The starting design was a 90-residue minibinder, modelled with two helices lying against a mostly loop-built surface of a protein phosphatase from Haloferax.

Target sequence: MDEILSGLYVGTSQDAGNQSLLQTHDIDTIVSLTYADPDGTVPQNTELRSIPMMDGPRNDSDEFDRAVTAVFESVRENNRALVHCSASASRSVAVTAVVVALVEECDIERAFQMVSDSRAVANPHDALRRRAQSSWSERKR

Starting binder sequence: NMKKEKELEKFRKQLEEFTQIANELYEIVAEELGPKEAYEKFKKQSYILDKMDLYLEKGEGIEELKELVKKFNEVEKELKKLIKKLRKRQ

The predicted pose of the binder on its target:
Amino acid sequence: MDEILSGLYVGTSQDAGNQSLLQTHDIDTIVSLTYADPDGTVPQNTELRSIPMMDGPRNDSDEFDRAVTAVFESVRENNRALVHCSASASRSVAVTAVVVALVEECDIERAFQMVSDSRAVANPHDALRRRAQSSWSERKR
Amino acid sequence: NMKKEKELEKFRKQLEEFTQIANELYEIVAEELGPKEAYEKFKKQSYILDKMDLYLEKGEGIEELKELVKKFNEVEKELKKLIKKLRKRQ
Repeated sequence: MDEILSGLYVGTSQDAGNQSLLQTHDIDTIVSLTYADPDGTVPQNTELRSIPMMDGPRNDSDEFDRAVTAVFESVRENNRALVHCSASASRSVAVTAVVVALVEECDIERAFQMVSDSRAVANPHDALRRRAQSSWSERKR
Repeated sequence: NMKKEKELEKFRKQLEEFTQIANELYEIVAEELGPKEAYEKFKKQSYILDKMDLYLEKGEGIEELKELVKKFNEVEKELKKLIKKLRKRQ
């Protein structure tokens, strides 16, 4: 799994099911964006927030915004968070980019670059890039 | 082993094809019914796709993958029937 901001990670479903990895990085919260059943046992003191959302053009604004809010709140509370979908190249990247833009107070294109710099497999679908831009714009005043 | 890995690679390619099918069918249904109603009709497909992706990430679950392929084909047929029904109203 890759650290995007201090205490904010993006990883795979296998990372989210790896107790040793989660404990080594002191992960407090897992935000799961996949429709698949949870894979593996979450450590006793780790919170799991399940917010399944669809990839690509099938994405929904309400589910995407709920995911952004959950991750943003975790970061603002100084919780160490892991965001994952399946291979975490698209959904979790787009959600995390909005959170990065909000936390760093930068534009969404800069935020996507920061995520891609830390996560080499990042390849968000264009529809999710547009969703992230809309979500960020609505939150920005 | 190489036979297992070749079979998993076949399912990876099939997942890519299924994802494209799901996106294409979604665009049609969303145009006809609106995005919120289309979203509800595609939840089963999204579960199947994410479940296939999970098994492929783990490198296991060949029999489960075979079942998920069958389920995807069934859901695809149902969605295609819906599309035909919607187009007849035109």

The binder's second helix supplied most of the interface. Its Tyr39, Phe42, Lys43 and Ser46 gathered around target Met54, while its Asp50 formed a salt bridge with target Arg91. From the first helix, Ala22, Asn23 and Tyr26 met target Arg58. Every structure and outcome described here was computed, with nothing measured in a laboratory.

## Design 1: K51N

K51N was predicted to be favorable for binding. Lys51, on the binder's second helix, had only grazed target Ala36 and Asp37. Asparagine rested against Ala36 and hydrogen-bonded to the backbone of Asp37, suggesting that a compact amide suited this loop. This design became the parent.

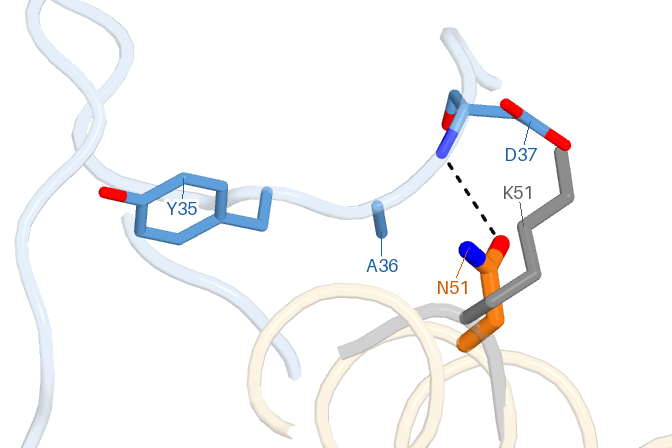
K51N beside target Ala36 and Asp37, with the old side chain gray, the new one orange and target residues blue. Dashes in these pictures mark polar contacts in a single prediction; the text follows the consensus of the predictions, so the two can differ.

## Design 2: N23W and Y47L

In the modelled complex, the N23W/Y47L variant bound far less favorably than the parent. Binder Asn23 had hydrogen-bonded to target Arg58, and binder Tyr47 to target Asp37. No reliable pose emerged, so the loss of either polar contact was only a possible cause.

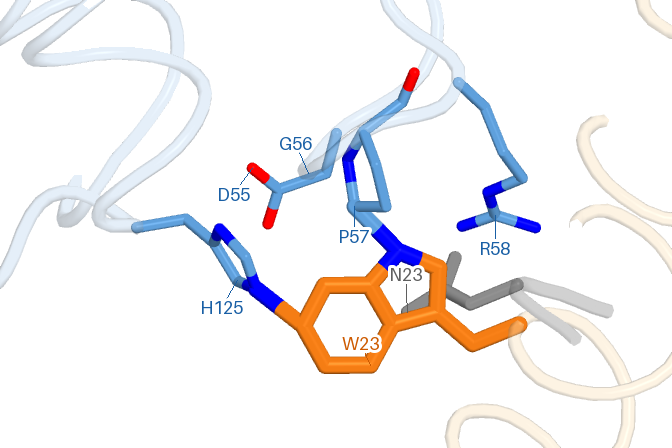
N23W near target Pro57 and Arg58.

## Design 3: S46D and L49V

S46D with L49V greatly impaired predicted binding. Binder Ser46 had lain against target Tyr35 and Met54 and hydrogen-bonded to Arg58, which binder Leu49 merely brushed. Although aspartate can pair with arginine, the variant could not be placed confidently, and neither edit could be blamed alone.

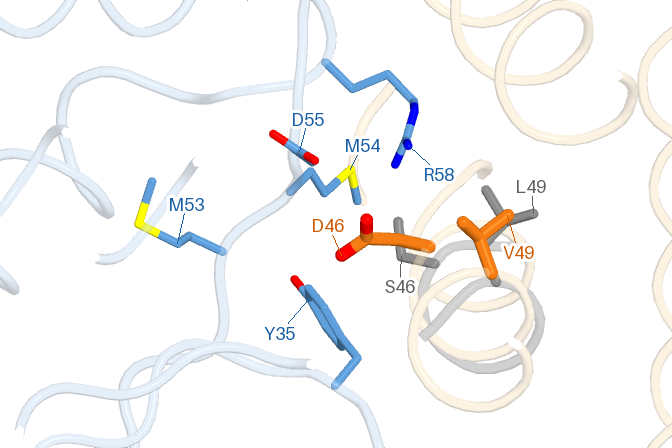
S46D and L49V overlaid on the parent's pose, near target Tyr35, Met54 and Arg58.

## Design 4: Y39I and S46E

Y39I and S46E, both within the second helix, favored binding in the prediction. Binder Ile39 gave up tyrosine's hydrogen bond to target Tyr35 but still touched Met54, Asp60 and Glu63. Binder Glu46 replaced serine's hydrogen bond to target Arg58 with a salt bridge and also bonded to the backbone of Asp55. These links plausibly drove the gain, though the edits were not separated. This design became the parent.

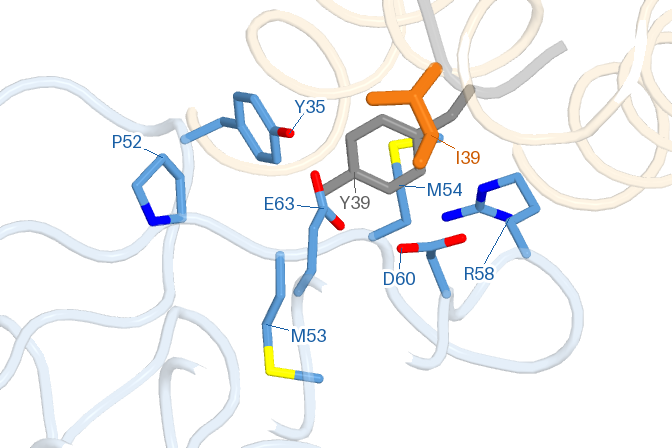
Y39I among target Tyr35, Met54, Asp60 and Glu63.

## Design 5: K58N

The binder was modified through K58N, and its predicted affinity held steady. Binder Lys58 had formed a salt bridge with target Asp39, whereas asparagine hydrogen-bonded to target Gln14. One polar contact apparently compensated for the other, and the parent was kept.

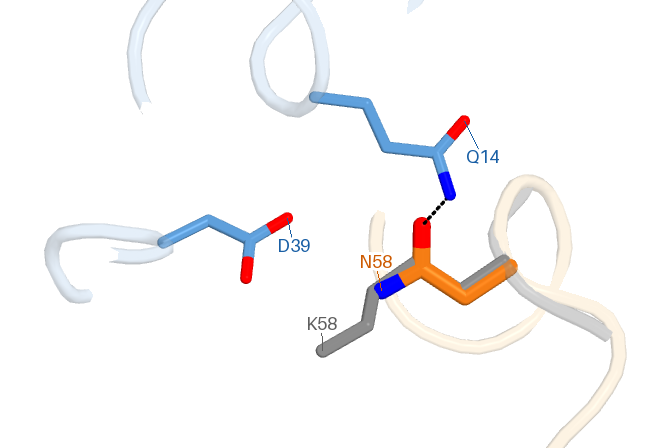
K58N with target Gln14 and Asp39.

## Design 6: I39L and D53E

The I39L/D53E variant was compared with the parent, and its computed binding was judged about equivalent. Binder Leu39 kept isoleucine's neighbors. Binder Glu53 stayed against target Ser86, but lost aspartate's hydrogen bond to the Ala87 backbone and approached the like-charged Asp55. New packing of binder Leu54 against target Ala36 may have offset this. Neither edit was retained.

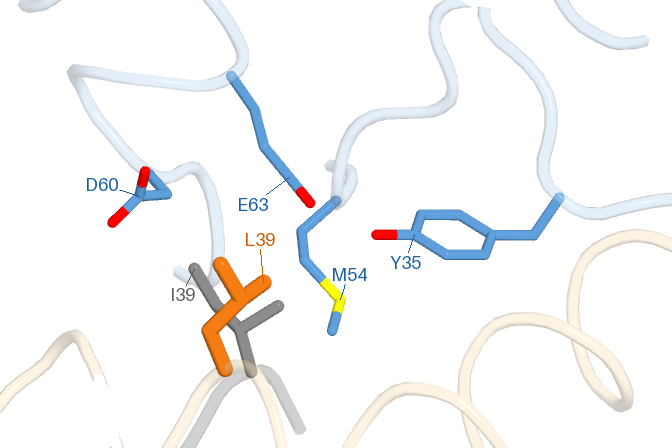
I39L beside target Met54, Asp60 and Glu63.

## Design 7: E46M

The predicted effect of E46M was strongly unfavorable for binding. Methionine preserved the packing against target Tyr35 and Met54, but lost the salt bridge to Arg58 and the hydrogen bond to the Asp55 backbone. Binder Ala22 also parted from target Arg58. Nonpolar bulk seemed a poor substitute for the carboxylate.

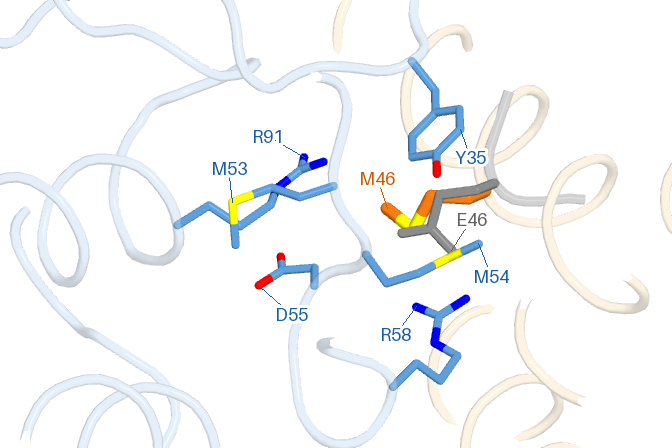
E46M among target Tyr35, Met54, Asp55 and Arg58.

## Design 8: N23A and I39V

When modelled with the target, the N23A/I39V variant bound much less favorably than the parent. It yielded no dependable pose. Alanine lacked the amide that had linked binder Asn23 to target Arg58, and valine offered less surface than isoleucine toward target Met54. Either truncation could have mattered.

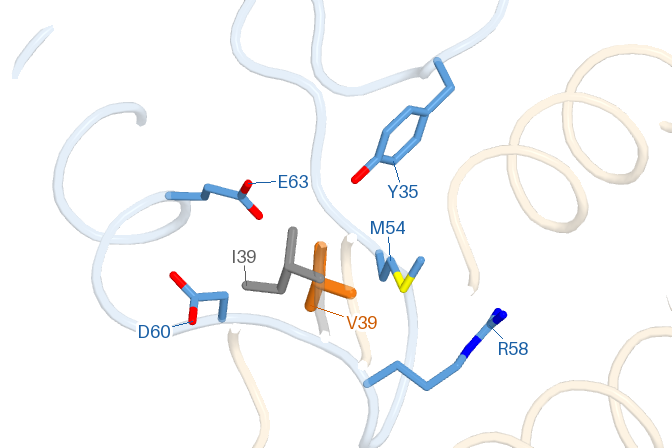
I39V near target Met54, Asp60 and Glu63.

## Design 9: Y26M

Y26M severely impaired modelled binding. From the binder's first helix, Tyr26 had leaned on target Met54 and Arg58. An aromatic ring offers both side chains a flat surface that flexible methionine cannot, a reasonable explanation that the variant's uncertain placement left unconfirmed.

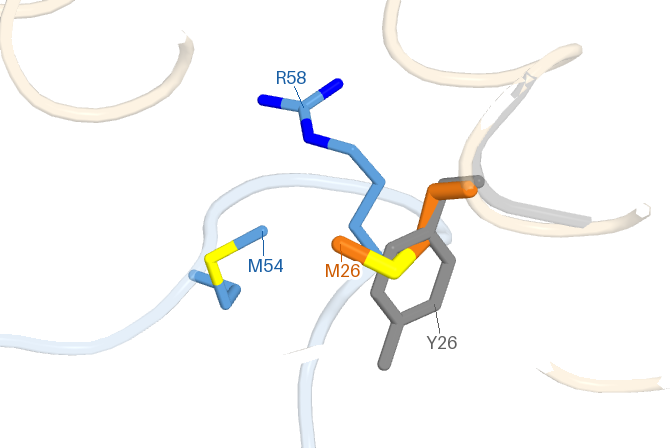
Y26M superimposed on the parent's pose, with target Met54 and Arg58.

## Design 10: F42R

F42R, in the binder's second helix, strongly disfavored predicted binding. Phe42 had only skimmed target Met54 in the parent, and the variant had no trustworthy pose, so contacts did not explain the result. Arginine might have repelled target Arg58 or disturbed the binder's own packing.

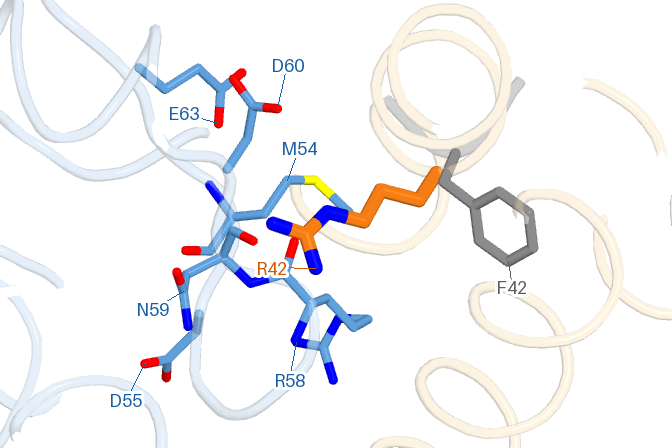
F42R laid onto the parent's pose, near target Met54, Arg58 and Asp60.

## Design 11: N23D

With N23D, the binder's expected affinity stayed about level. Aspartate still rested on target Pro57 and exchanged asparagine's hydrogen bond to Arg58 for a salt bridge. Either small polar side chain appeared adequate, and the parent stayed unchanged.

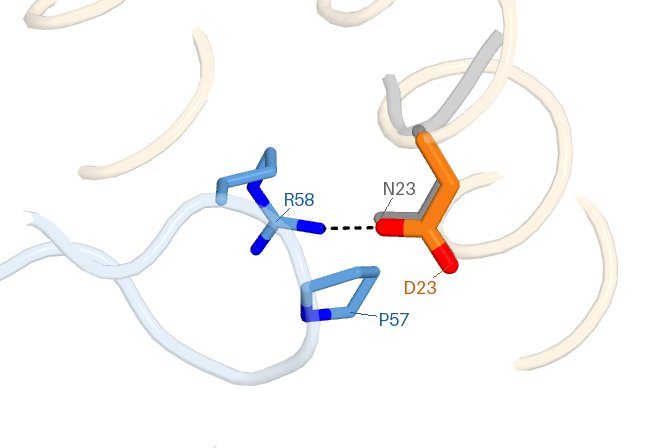
N23D beside target Pro57 and Arg58.

## Design 12: N23Q and D50Q

Set against the parent, the N23Q/D50Q variant was judged far worse in predicted binding. Binder Asp50 had paired with target Arg91 and hydrogen-bonded to Thr34 and the Tyr35 backbone. Longer, neutral glutamine probably fitted that network poorly. However, no pose was secure, and lengthening binder Asn23 could also have upset its bond to target Arg58.

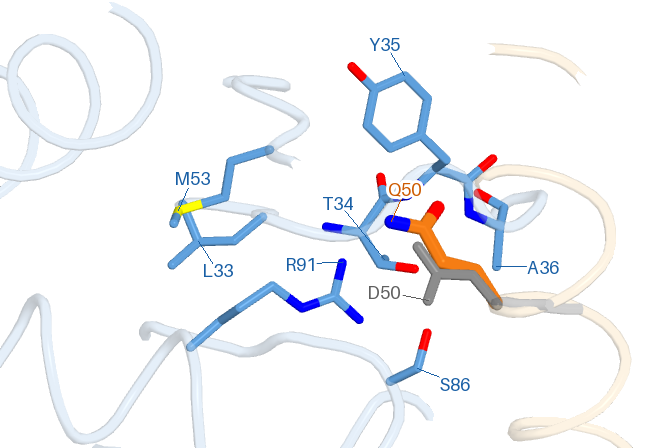
D50Q overlaid on the parent's pose, among target Thr34, Tyr35, Ser86 and Arg91.

## Design 13: E46I

E46I was computed to be highly unfavorable for binding. The variant's position on the target was unresolved, but branched, nonpolar isoleucine could not have reproduced glutamate's polar links to target Asp55 and Arg58. It likely shared methionine's shortcoming.

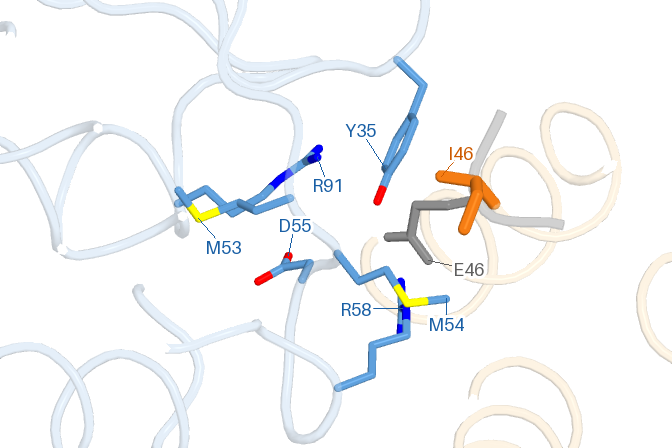
E46I near target Met54, Asp55 and Arg58.

## Design 14: N51E

In the predicted complex, the N51E variant bound far less favorably than the parent. Glutamate lost the hydrogen bond to the backbone of target Asp37 and scarcely reached Ala36. Binder Tyr47 also let go of Asp37. Repulsion from that acidic target residue may have outweighed the salt bridges gained elsewhere.

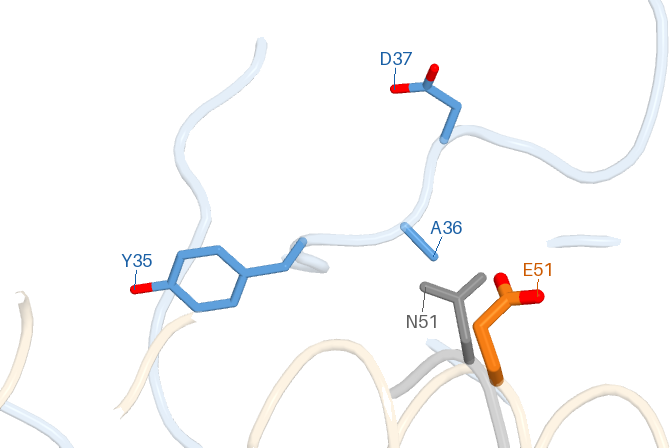
N51E beside target Ala36 and Asp37.

## Design 15: N51G

N51G sharply weakened predicted binding. Glycine removed the side chain that had engaged target Ala36 and Asp37, and no convincing pose remained. Since the original lysine had also made little contact, glycine's tendency to loosen helices may have added to the loss.

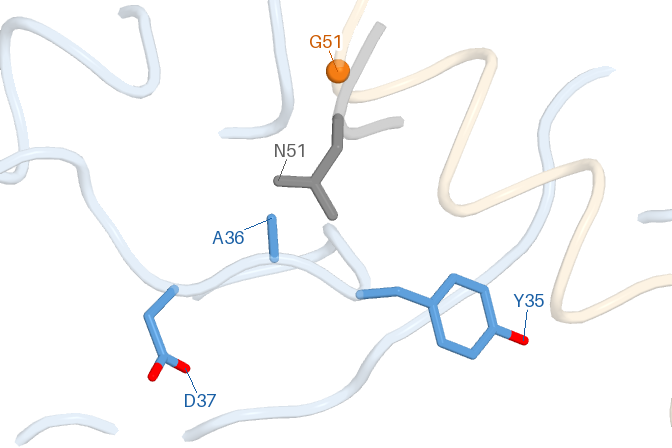
N51G with target Tyr35, Ala36 and Asp37.

## Design 16: E46D and E57L

E46D and E57L, along the second helix, heavily disfavored computed binding. Binder Asp46 kept the salt bridge to target Arg58 but lost the bond to the Asp55 backbone. Binder Leu57 touched target Ala87, whereas glutamate had touched Thr12. The first helix also lost some packing against target Met54, Pro57 and Arg58, suggesting a shifted fit.

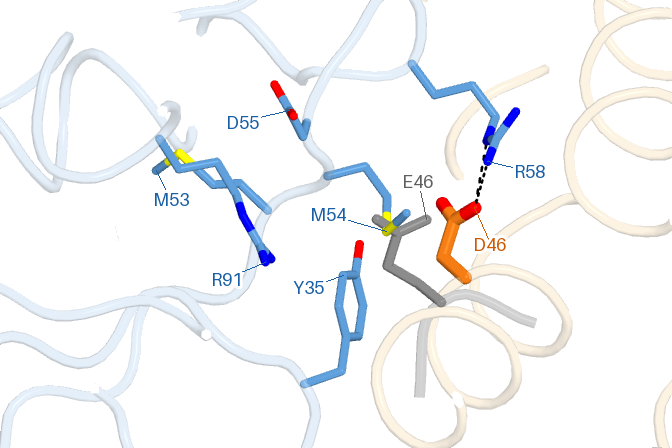
E46D among target Tyr35, Met54, Asp55 and Arg58.

## Design 17: E46D

When the binder was modified through E46D alone, its predicted affinity fell steeply. Shortening this side chain was therefore enough, even with its charge preserved. The pose was uncertain, but a carboxylate here probably needed glutamate's reach to engage both target Arg58 and the Asp55 backbone.

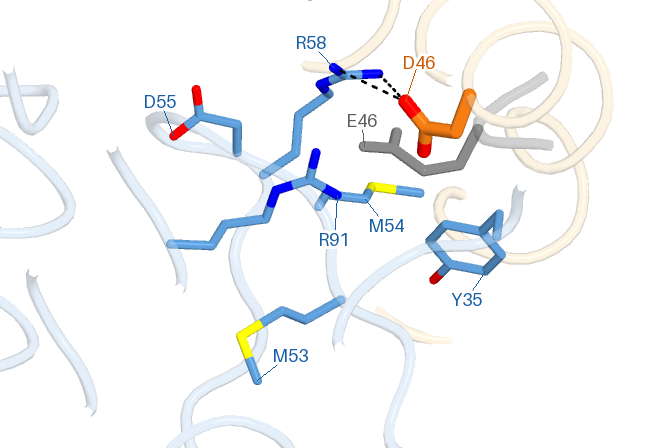
E46D near target Asp55, Arg58 and Arg91.

## What the target favored

Design 4, carrying Y39I, S46E and the earlier K51N, was the best overall. Its interface was confidently modelled, and its predicted binding was far better than that of the starting design.

Final binder sequence: NMKKEKELEKFRKQLEEFTQIANELYEIVAEELGPKEAIEKFKKQEYILDNMDLYLEKGEGIEELKELVKKFNEVEKELKKLIKKLRKRQ

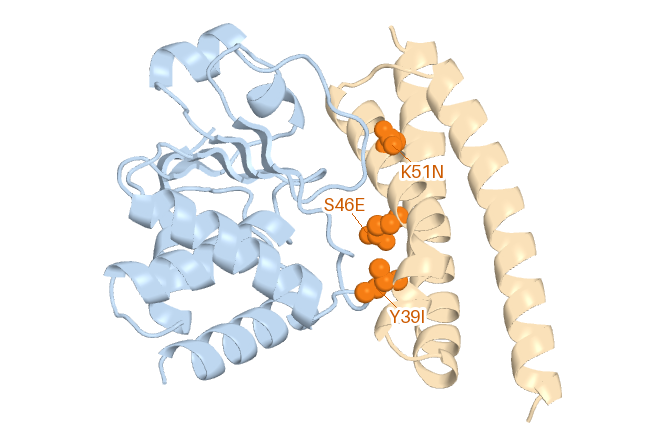
The final complex, with the target pale blue, the binder pale orange and the Y39I, S46E and K51N side chains as orange spheres.

The predictions favored a binder that combined packing around target Met54 with closely fitted polar contacts to the target's loops. Binder position 46 was best served by glutamate, linking target Arg58 to the Asp55 backbone, and position 51 by asparagine, bonded to the backbone of target Asp37. Aromatic residues were preferred to the replacements tried at binder positions 26 and 42, while isoleucine or leucine appeared suitable at 39. Binder Asp50 and Tyr47 made polar contacts that seemed worth keeping, though neither was edited alone.

There was some latitude at binder position 23, which accepted asparagine or aspartate, and at 58, which accepted lysine or asparagine. The predictions argued against aspartate or nonpolar side chains at 46, glutamate or glycine at 51, methionine at 26 and arginine at 42.